User: I have a nanobody and the protein it is meant to bind, and I want to know what each mutation does. What is the target, and where does the nanobody sit?
Target sequence: MEPQRKGIYAVRDLVADYILSGLIMENTDAPAIRAFHDALANPQSMLAQHPKDYVLLDLGEINLDTGVIIGATPIIIATGSSWLEQKERAEL
Starting nanobody: DVQLQESGGGSVQAGGSLTLSCTASGLDFSRDAMGWYRQAPGKERELIATIDDNGTASYKDSVQGRFIITRDNTGDNTKSTVTLQMNRLKPEDTAVYYCNTLPGYPDDKTWGQGTRVTVSS

In silico complex, binder last:
Amino acid sequence: MEPQRKGIYAVRDLVADYILSGLIMENTDAPAIRAFHDALANPQSMLAQHPKDYVLLDLGEINLDTGVIIGATPIIIATGSSWLEQKERAEL
Amino acid sequence: DVQLQESGGGSVQAGGSLTLSCTASGLDFSRDAMGWYRQAPGKERELIATIDDNGTASYKDSVQGRFIITRDNTGDNTKSTVTLQMNRLKPEDTAVYYCNTLPGYPDDKTWGQGTRVTVSS
């Protein structure tokens, strides 16, 4: 009902210890996680070469009507290591 | 099949403490990042605390400084546990609490029944 607000997400490189350029805006965690997983699965992406080095963070949200950003302490919502483990368990 | 089980919920007065526990049936999740989620009536389930396989934790601002997630990966294959210590509880913490991987499995069957926490003022 409130299409004017989106979550703000980013990928953190755990080895380089910084946030990759480019924020991700999605309505909810689910599509952000899907985009992250798609990048991990894409052999042409940097993430696919070292999946365990990357995590997806939730950073807050933006109101697209006003431009107001409500930032939050970053929380990890997905990890490359768990993505690999879950793929190995796909037969379960 | 993987099935997660939560315990430790109950009723407490505001300012009180509770400790929740999370175990898995038939699966060792010591190599997974794990999370605690909560769902208040009429709201969607939200992730509030995470812990990776190295023990590094992160938290939503609403619980930062009050909740502590920990894990014990040193037991045998059937006894790995993840724990949420909840301190200085507030009425707004009232919810059913769930644990799962990060992100949680998409199959509804892996989610447990949750453990209910009720905080009265």

Advisor: The target is a nonstructural protein from an unclassified member of the Microviridae, a family of small single-stranded DNA viruses that infect bacteria. The sequence shown may be only one domain of it. Residues are numbered sequentially along each chain, so the nanobody numbers don't follow an antibody scheme.

The site combines a strand and nearby helices. The target's strand offers a greasy run, I75, I76 and I77, followed by A78 and T79. Its helices offer I33 and H37 on one side, and Q86 and the positively charged R89 on another. In the starting nanobody, L47, T50 and S58 lie along the isoleucines, L102 rests on I77, and P103 reaches I33, H37 and A78. In CDR1, L27 lies against R89, while D32 forms a salt bridge with it. D61 hydrogen-bonds to T73.

Structures and effects alike are computed, the effects being judged from the modelled interfaces; none of this has been measured by experiment.

User: Then the starting nanobody is the current lead. The first mutant carries two CDR3 mutations, L102N and P103Y. How does it do?

Advisor: It is expected to be a far weaker binder than the current lead, which stays unchanged. In the lead, L102 packs against I77 of the target, and P103 touches I33, H37 and A78 while its backbone hydrogen-bonds to Q86. With both mutations in place, the model finds no placement it can trust, so there are no new contacts to read. Asparagine is polar and probably suits the greasy I77 less well than leucine, but the pair can't be separated here.

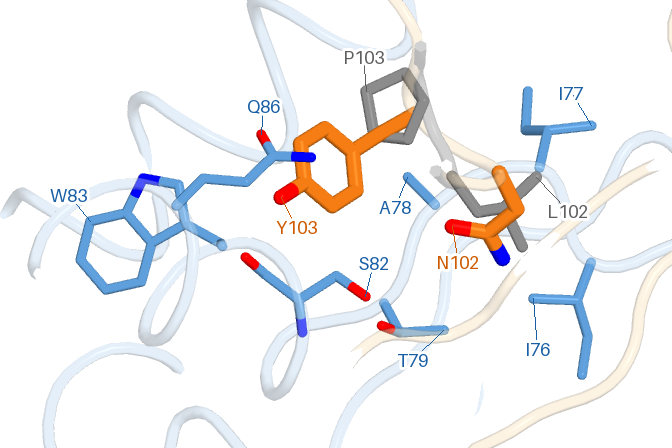
L102N and P103Y near I77, A78 and Q86 of the target, with the old side chains in gray, the new ones in orange and the target's residues in blue, laid onto the earlier design's pose. The close-ups each come from a single predicted structure, whose polar contacts are dashed; the text counts only contacts that most of the models share.

User: What about T50P in CDR2 together with P103I in CDR3?

Advisor: This mutant, too, is predicted to bind far more weakly, and the current lead holds. T50 packs on I75 of the target, and P103 has the contacts described above. Neither replacement can be placed with confidence. Isoleucine is at least as greasy as proline, so lost greasiness at position 103 is an unlikely explanation. The contacts don't say which mutation does the harm.

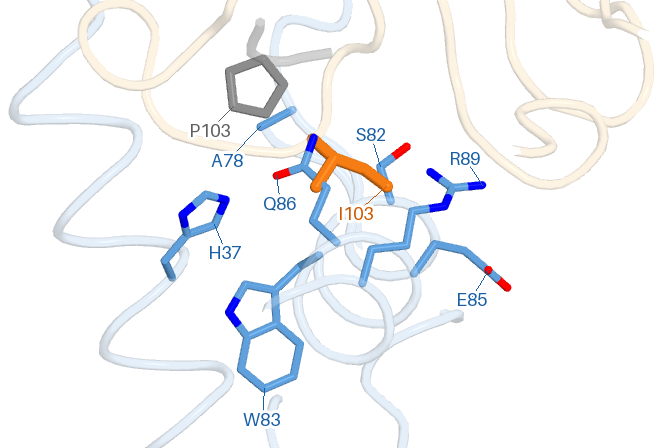
P103I beside H37, A78 and Q86 of the target, laid onto the earlier design's pose.

User: Now a single mutation, L102P. Does proline work where leucine packs on I77?

Advisor: The mutant is expected to be a much weaker binder than the current lead, so L102 stays. Here the effect belongs to one position. Leucine lays a flexible, greasy side chain on I77; proline is smaller and stiffer, which may be why the modelled complex loses its footing. No reliable contact remains to show where P102 would go.

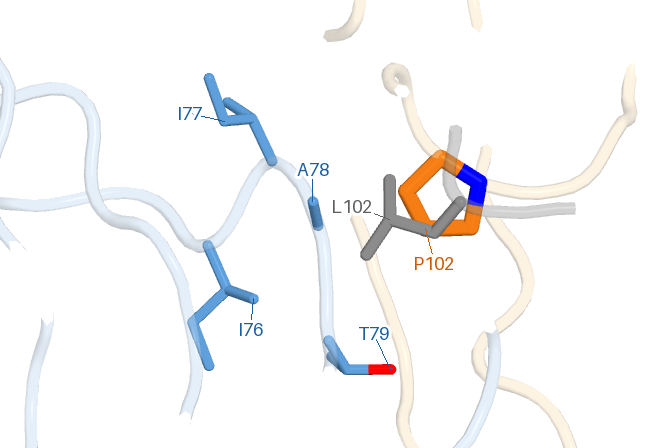
L102P facing I76, I77 and A78 of the target, laid onto the earlier design's pose.

User: The next mutant has T50E alone, in CDR2. What does the longer, charged side chain do?

Advisor: A far weaker binder is what the model expects, and the lead is again unchanged. T50 is a small residue packed on I75. Glutamate brings a negative charge to a stretch of target made of isoleucines, which probably can't repay the cost of burying it. The pose is too uncertain to show what E50 touches.

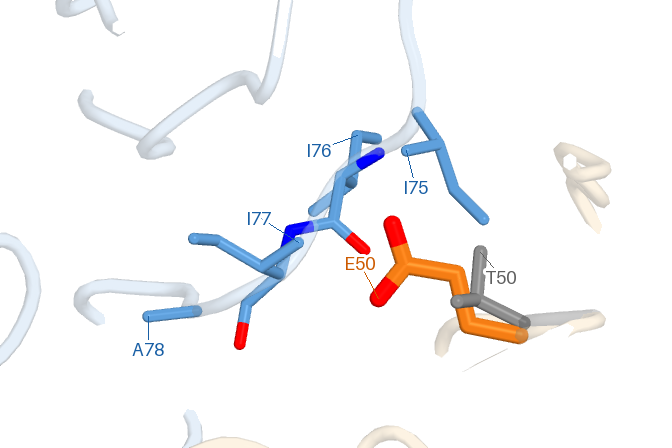
T50E near I75, I76 and I77 of the target, laid onto the earlier design's pose.

User: And T101H with L102Y, neighbours in CDR3?

Advisor: Against the current lead, this pair is predicted to be a far weaker binder, and neither mutation is kept. T101 hydrogen-bonds to Q86 in the lead, and L102 packs on I77. Both new side chains are larger, so crowding is a plausible cause, but with two changes and no dependable pose it stays a guess.

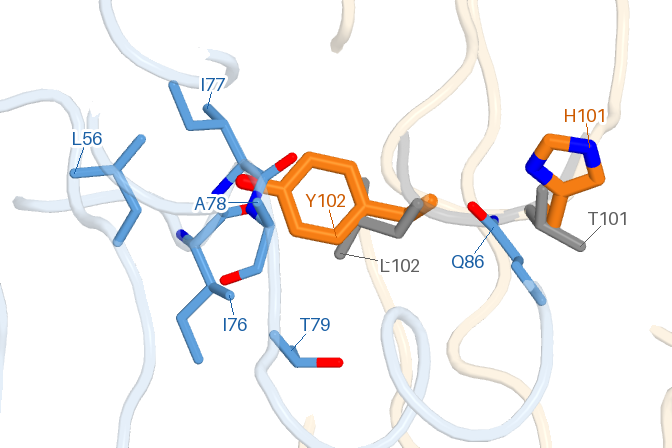
T101H and L102Y around I77, A78 and Q86 of the target, laid onto the earlier design's pose.

User: Moving to CDR1, the next mutant has L27D. L27 lies against R89. What happens with aspartate there?

Advisor: It is expected to be a stronger binder, by a plain margin, and becomes the current lead. D27 still packs on R89, but now a negative side chain faces a positive one, where leucine had only its greasy surface to offer. That match of charge is the likely reason for the gain. It comes despite losses in CDR3: T101 and the backbone of P103 no longer hydrogen-bond to Q86, and P103 leaves A78.

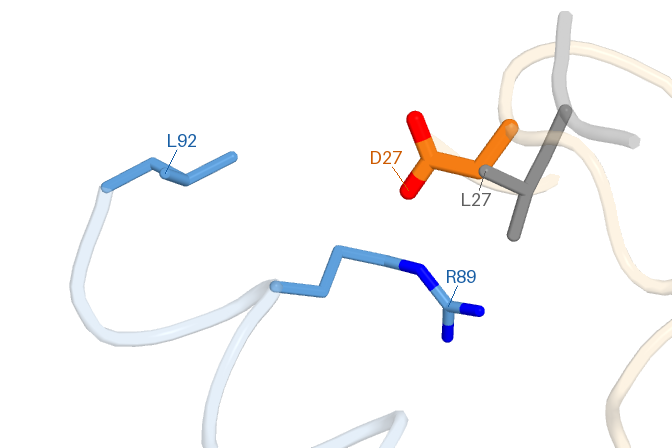
L27D beside R89 and L92 of the target.

User: So L27D is carried forward. On top of it comes G104T, in CDR3. What does a side chain at that position do?

Advisor: The mutant is predicted to be a weaker binder, plainly though not drastically, and the lead keeps G104. Glycine only brushes H37, W83 and Q86 of the target, and T104 has no steady contact at all. Threonine is bulkier, and the loop may have little room for it so close to the target.

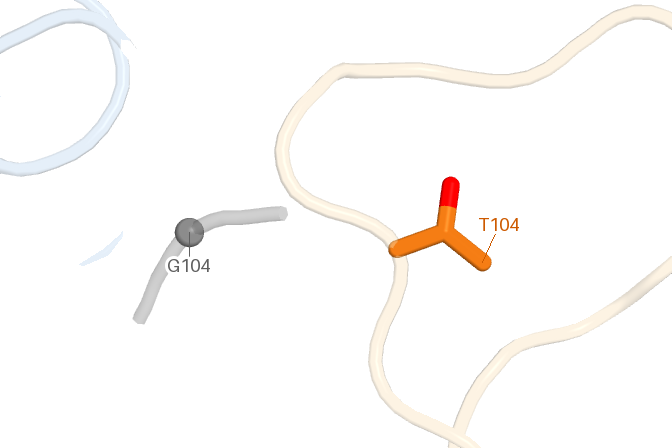
G104T with the old binder laid onto the new pose; no target residue lies close enough to be drawn.

User: D32S, also a single mutation, changes the CDR1 aspartate that pairs with R89. How does it compare?

Advisor: It is expected to be a far weaker binder than the current lead, which keeps D32. That aspartate forms a salt bridge with R89. Serine is polar but uncharged, so the pairing can't form, and this loss probably accounts for much of the drop. The modelled complex no longer has a trustworthy pose. D27 is still present, and its charge evidently doesn't make up for the change at position 32.

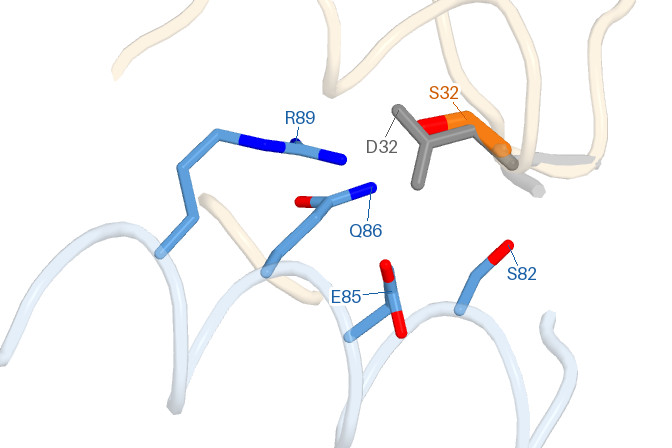
D32S near S82, Q86 and R89 of the target, laid onto the earlier design's pose.

User: What if D32 becomes asparagine, D32N, and Y105 in CDR3 becomes serine, Y105S, in the same mutant?

Advisor: This one as well is computed to bind far more weakly, and the lead stands. Asparagine has nearly the shape of aspartate without its charge, so the salt bridge to R89 is gone. Y105 packs on K87 in the lead, and its backbone hydrogen-bonds to Q86 and K87; serine is much smaller and has no ring. Either change could do damage, and the pair doesn't say how much each contributes.

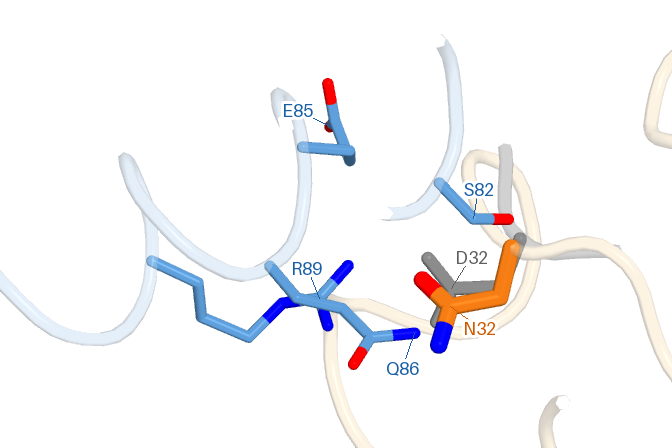
D32N near S82, Q86 and R89 of the target, laid onto the earlier design's pose.

User: And D32R with L102D, which puts a positive charge in CDR1 and a negative one in CDR3?

Advisor: The prediction is a far weaker binder, and neither mutation is adopted. In the lead, D32 pairs with R89 and L102 packs on I76 and I77. R32 would set like charge against like, and D102 would put a charge against isoleucines. Both are poor matches on paper, though the shared result can't be divided between them, and the pose is unreliable.

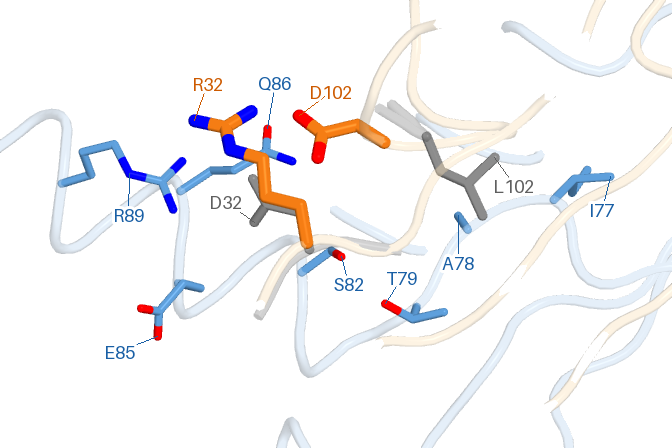
D32R and L102D near I77, Q86 and R89 of the target, laid onto the earlier design's pose.

User: Next is D53G, in CDR2. D53 only grazes S81 in the lead. Does losing its side chain matter?

Advisor: Yes, by a large margin: the mutant is expected to be a much weaker binder, and D53 remains. Such a faint contact with S81 doesn't explain an effect of this size. Glycine removes a charged side chain and also makes the loop more flexible, which may unsettle CDR2, but that is only an inference. No confident placement survives for inspection.

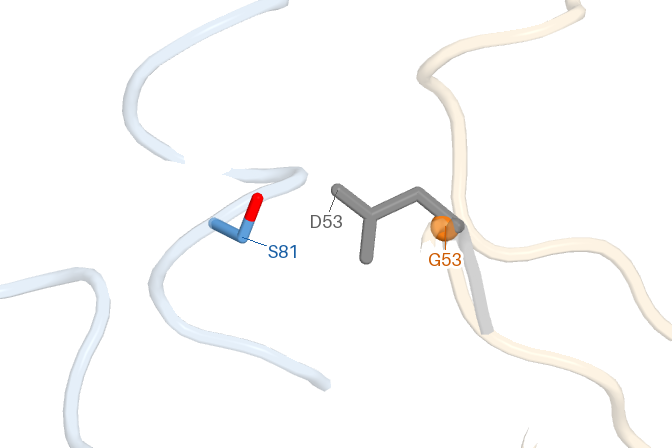
D53G beside S81 of the target, laid onto the earlier design's pose.

User: The following mutant combines F29Y in CDR1 with D107E in CDR3. F29 packs on R89, while D107 has no steady contact with the target. What is the outcome?

Advisor: Together they are predicted to give a stronger binder, a plain improvement, so both join L27D in the current lead. Y29 still packs on R89, and E107 still has no steady contact. The visible gains lie elsewhere: D32 adds a hydrogen bond to Q86, and Y105 now packs on A30 and I33. The mutated residues' own contacts don't explain the gain, and credit can't be assigned to either one.

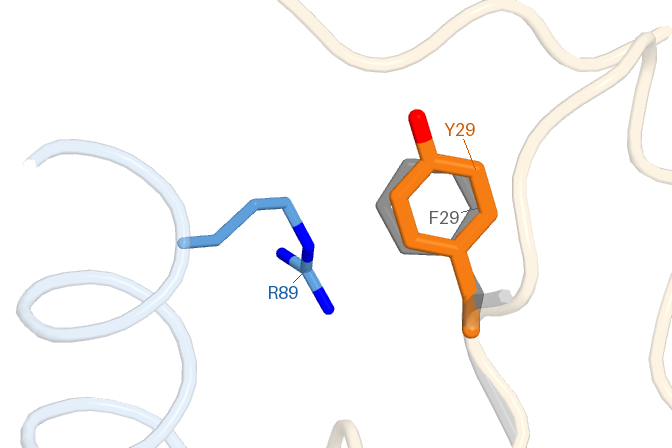
F29Y beside R89 of the target.

User: Now D28I in CDR1 and K109L in CDR3, again together. D28 just grazes R89, and K109 makes no steady contact. How does this pair fare?

Advisor: The pair is expected to be a stronger binder, again plainly so, and both mutations are carried forward. I28 only grazes R89, as D28 did, and L109 stays clear of the target. Around them, the T50 side chain gains a hydrogen bond to the backbone of I76, and Y105 packs on W83 while its backbone bonds to Q86. In exchange, D32 and the backbone of L102 lose hydrogen bonds to Q86, and P103 leaves H37. The shift may favour binding overall, but the contacts don't show how these two mutations cause it.

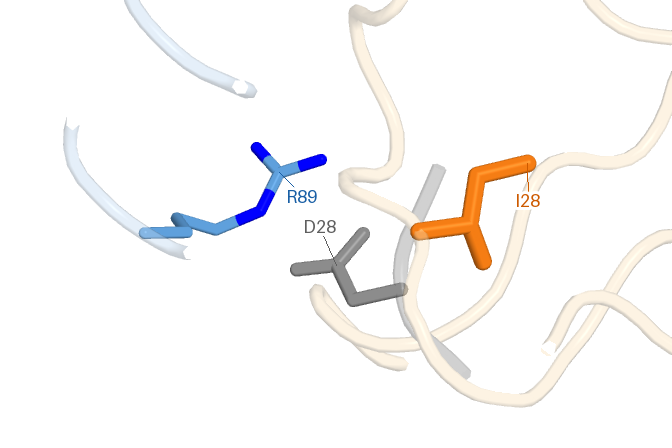
D28I beside R89 of the target, with the old binder laid onto the new pose.

User: With those five mutations in the lead, D32 changes once more, this time to glutamine: D32Q. Does the longer polar side chain serve?

Advisor: The model expects a far weaker binder, so the aspartate stays. Glutamine is polar and has more reach, but it is neutral and can't form the salt bridge D32 makes with R89. The negative charge therefore seems to matter more than polarity alone. The new pose isn't dependable enough to show any substitute contact.

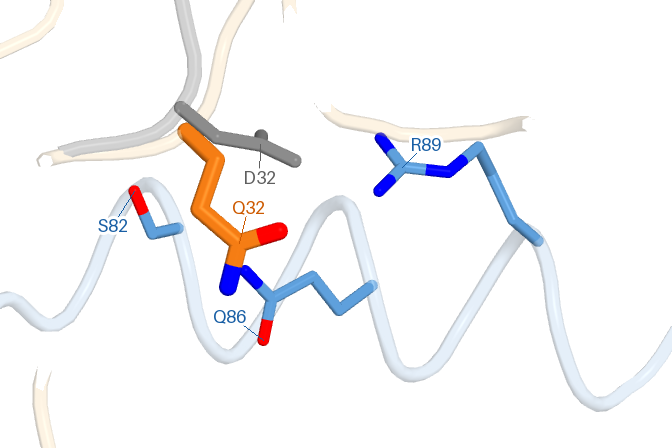
D32Q near S82, Q86 and R89 of the target, laid onto the earlier design's pose.

User: What about Y29G in CDR1 with Y105T in CDR3?

Advisor: This mutant is predicted to be a far weaker binder, and the lead keeps both tyrosines. Position 29 changes little at the interface, since Y29 and G29 alike only graze R89. Position 105 changes a great deal. Y105 packs on W83, Q86, K87 and A90, with a backbone hydrogen bond to Q86, and T105 has no steady contact. E107 also loses its contacts with R34 and H37. The smaller, ringless threonine is the likelier culprit, though the pair doesn't prove it.

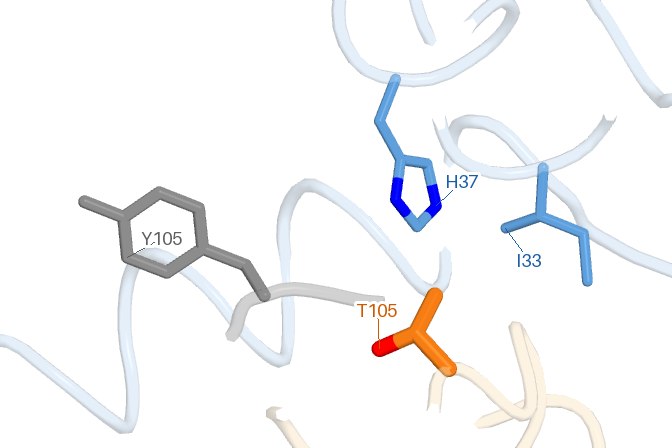
Y105T near I33 and H37 of the target, with the old binder laid onto the new pose.

User: Then Y105V on its own is informative. Is a greasy but smaller side chain enough?

Advisor: Not by this prediction: the mutant is expected to be much weaker than the current lead. V105 still packs on W83, Q86 and K87 and keeps the backbone hydrogen bond to Q86; only the contact with A90 goes. Valine lacks tyrosine's broad aromatic ring, so it probably covers this patch less well. Still, the listed contacts change less than the size of the drop would suggest.

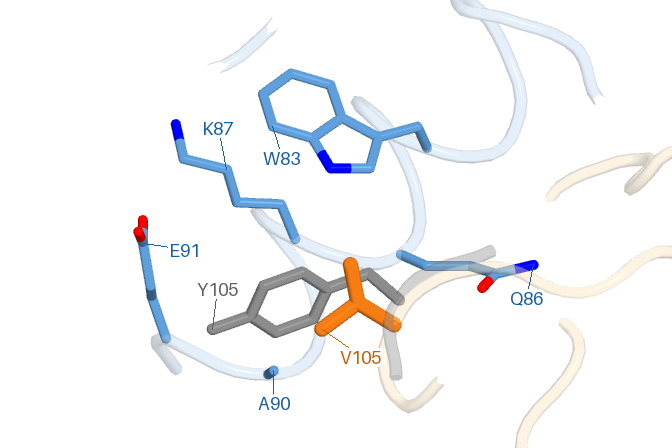
Y105V against W83, Q86, K87 and A90 of the target.

User: Next, E107A. E107 now packs on R34 and H37, with a salt bridge to R34 and a hydrogen bond to H37. What does alanine do?

Advisor: It is expected to make a far weaker binder, and E107 is retained. Alanine has neither the charge to pair with R34 nor the polar group to bond with H37, which is a sufficient reason to expect a loss. The complex no longer has a reliable modelled pose. This shows that E107 matters in the current lead, not that glutamate beats the original aspartate, which was never compared with it alone.

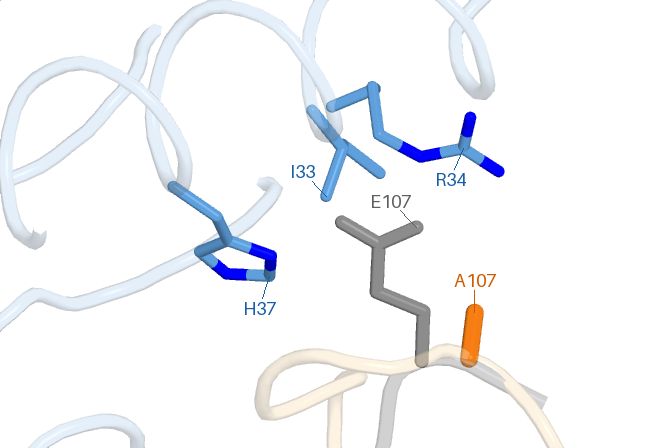
E107A facing I33, R34 and H37 of the target, laid onto the earlier design's pose.

User: P103F is the next single mutation. P103 packs on I33 in the lead. Does a large aromatic ring help in that part of CDR3?

Advisor: The mutant is predicted to be a far weaker binder, and P103 stays. F103 leaves I33 and packs on S82 and Q86 instead. Its neighbours move as well: L102 loses I76 and I77, while Y105 gives up W83 for I33 and R34, and P106 picks up A30. The bulk of phenylalanine probably pushes the loop out of its arrangement, and the new contacts don't compensate.

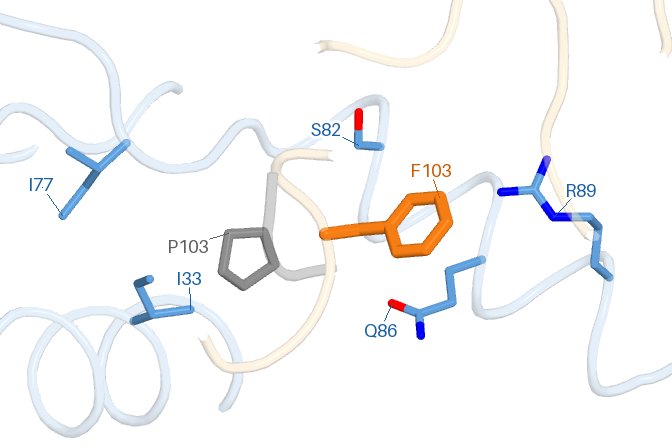
P103F near I33, I77, S82 and Q86 of the target.

User: And R31K in CDR1 with D52L in CDR2? R31 has no steady contact, and D52 packs on I76.

Advisor: This pair is expected to be a weaker binder, by a plain rather than large margin, so the lead doesn't change. K31 just grazes E85, L52 still packs on I76, and T50 shifts from I75 to I76. A greasy leucine beside an isoleucine looks reasonable, so these contacts don't explain the loss, and neither mutation can be singled out.

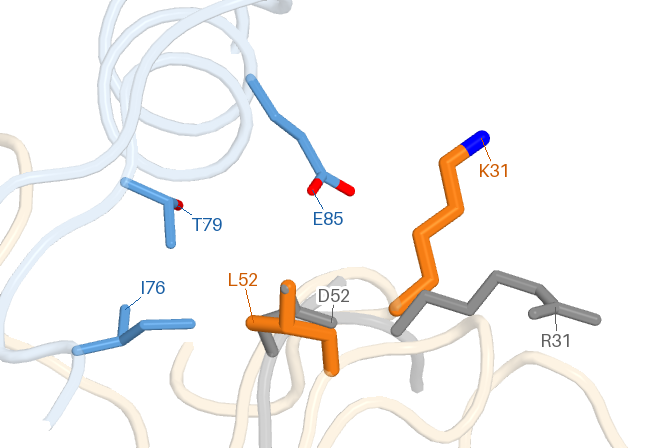
R31K and D52L near I76, T79 and E85 of the target.

User: Which design is the overall best, then?

Advisor: It is the lead carrying L27D, D28I, F29Y, D107E and K109L, expected to be a far stronger binder than the starting nanobody. Its modelled interface is confident, with both D27 and D32 in salt bridges to R89.
Final nanobody: DVQLQESGGGSVQAGGSLTLSCTASGDIYSRDAMGWYRQAPGKERELIATIDDNGTASYKDSVQGRFIITRDNTGDNTKSTVTLQMNRLKPEDTAVYYCNTLPGYPEDLTWGQGTRVTVSS

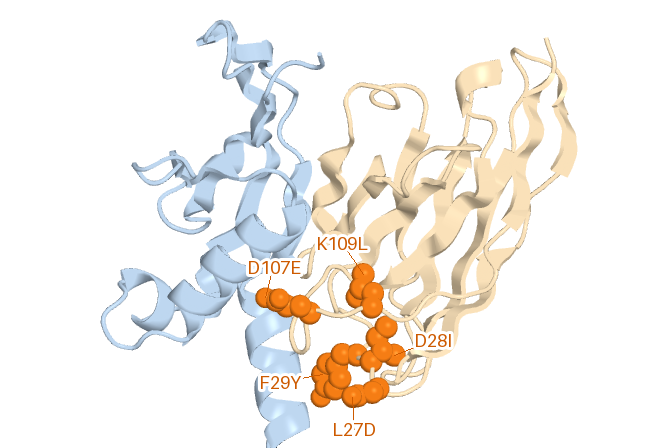
The whole final complex, with the target in pale blue, the nanobody in pale orange, and the side chains that differ from the start as orange spheres.

User: What does this target want from a binder?

Advisor: The predictions favor negative charge opposite the target's arginines. D32 is the clearest case: serine and glutamine each fail alone, and asparagine and arginine fail in pairs. Aspartate also beats leucine at position 27, the one swap tried there. E107 serves R34 and H37, and alanine can't replace it.

Along I75, I76 and I77, they favor a snug, mostly greasy surface. L102 should stay leucine: proline fails alone, and asparagine, tyrosine and aspartate fail in pairs. T50 suits a small side chain that can also hydrogen-bond to the backbone of I76; glutamate fails alone, and proline fails in a pair. S58 makes a similar bond, and D61 bonds to T73, but neither position has been varied.

By W83, Q86, K87 and A90, position 105 calls for tyrosine. Valine falls far short alone, and serine and threonine do so in pairs. The loop around it is best left compact: P103 outperforms phenylalanine directly, tyrosine and isoleucine fail there in pairs, and G104 is preferred to threonine. D53 is worth keeping too, since glycine costs a lot; in the final model it hydrogen-bonds to T79 and S82.

Some lessons stay open. F29Y with D107E, and D28I with K109L, help as pairs, with no telling which member matters. R31K with D52L hurts as a pair, equally unresolved. What to avoid is clearer: neutral or positive side chains at position 32, charge against the isoleucines, and bulk or lost aromatic surface in the middle of CDR3.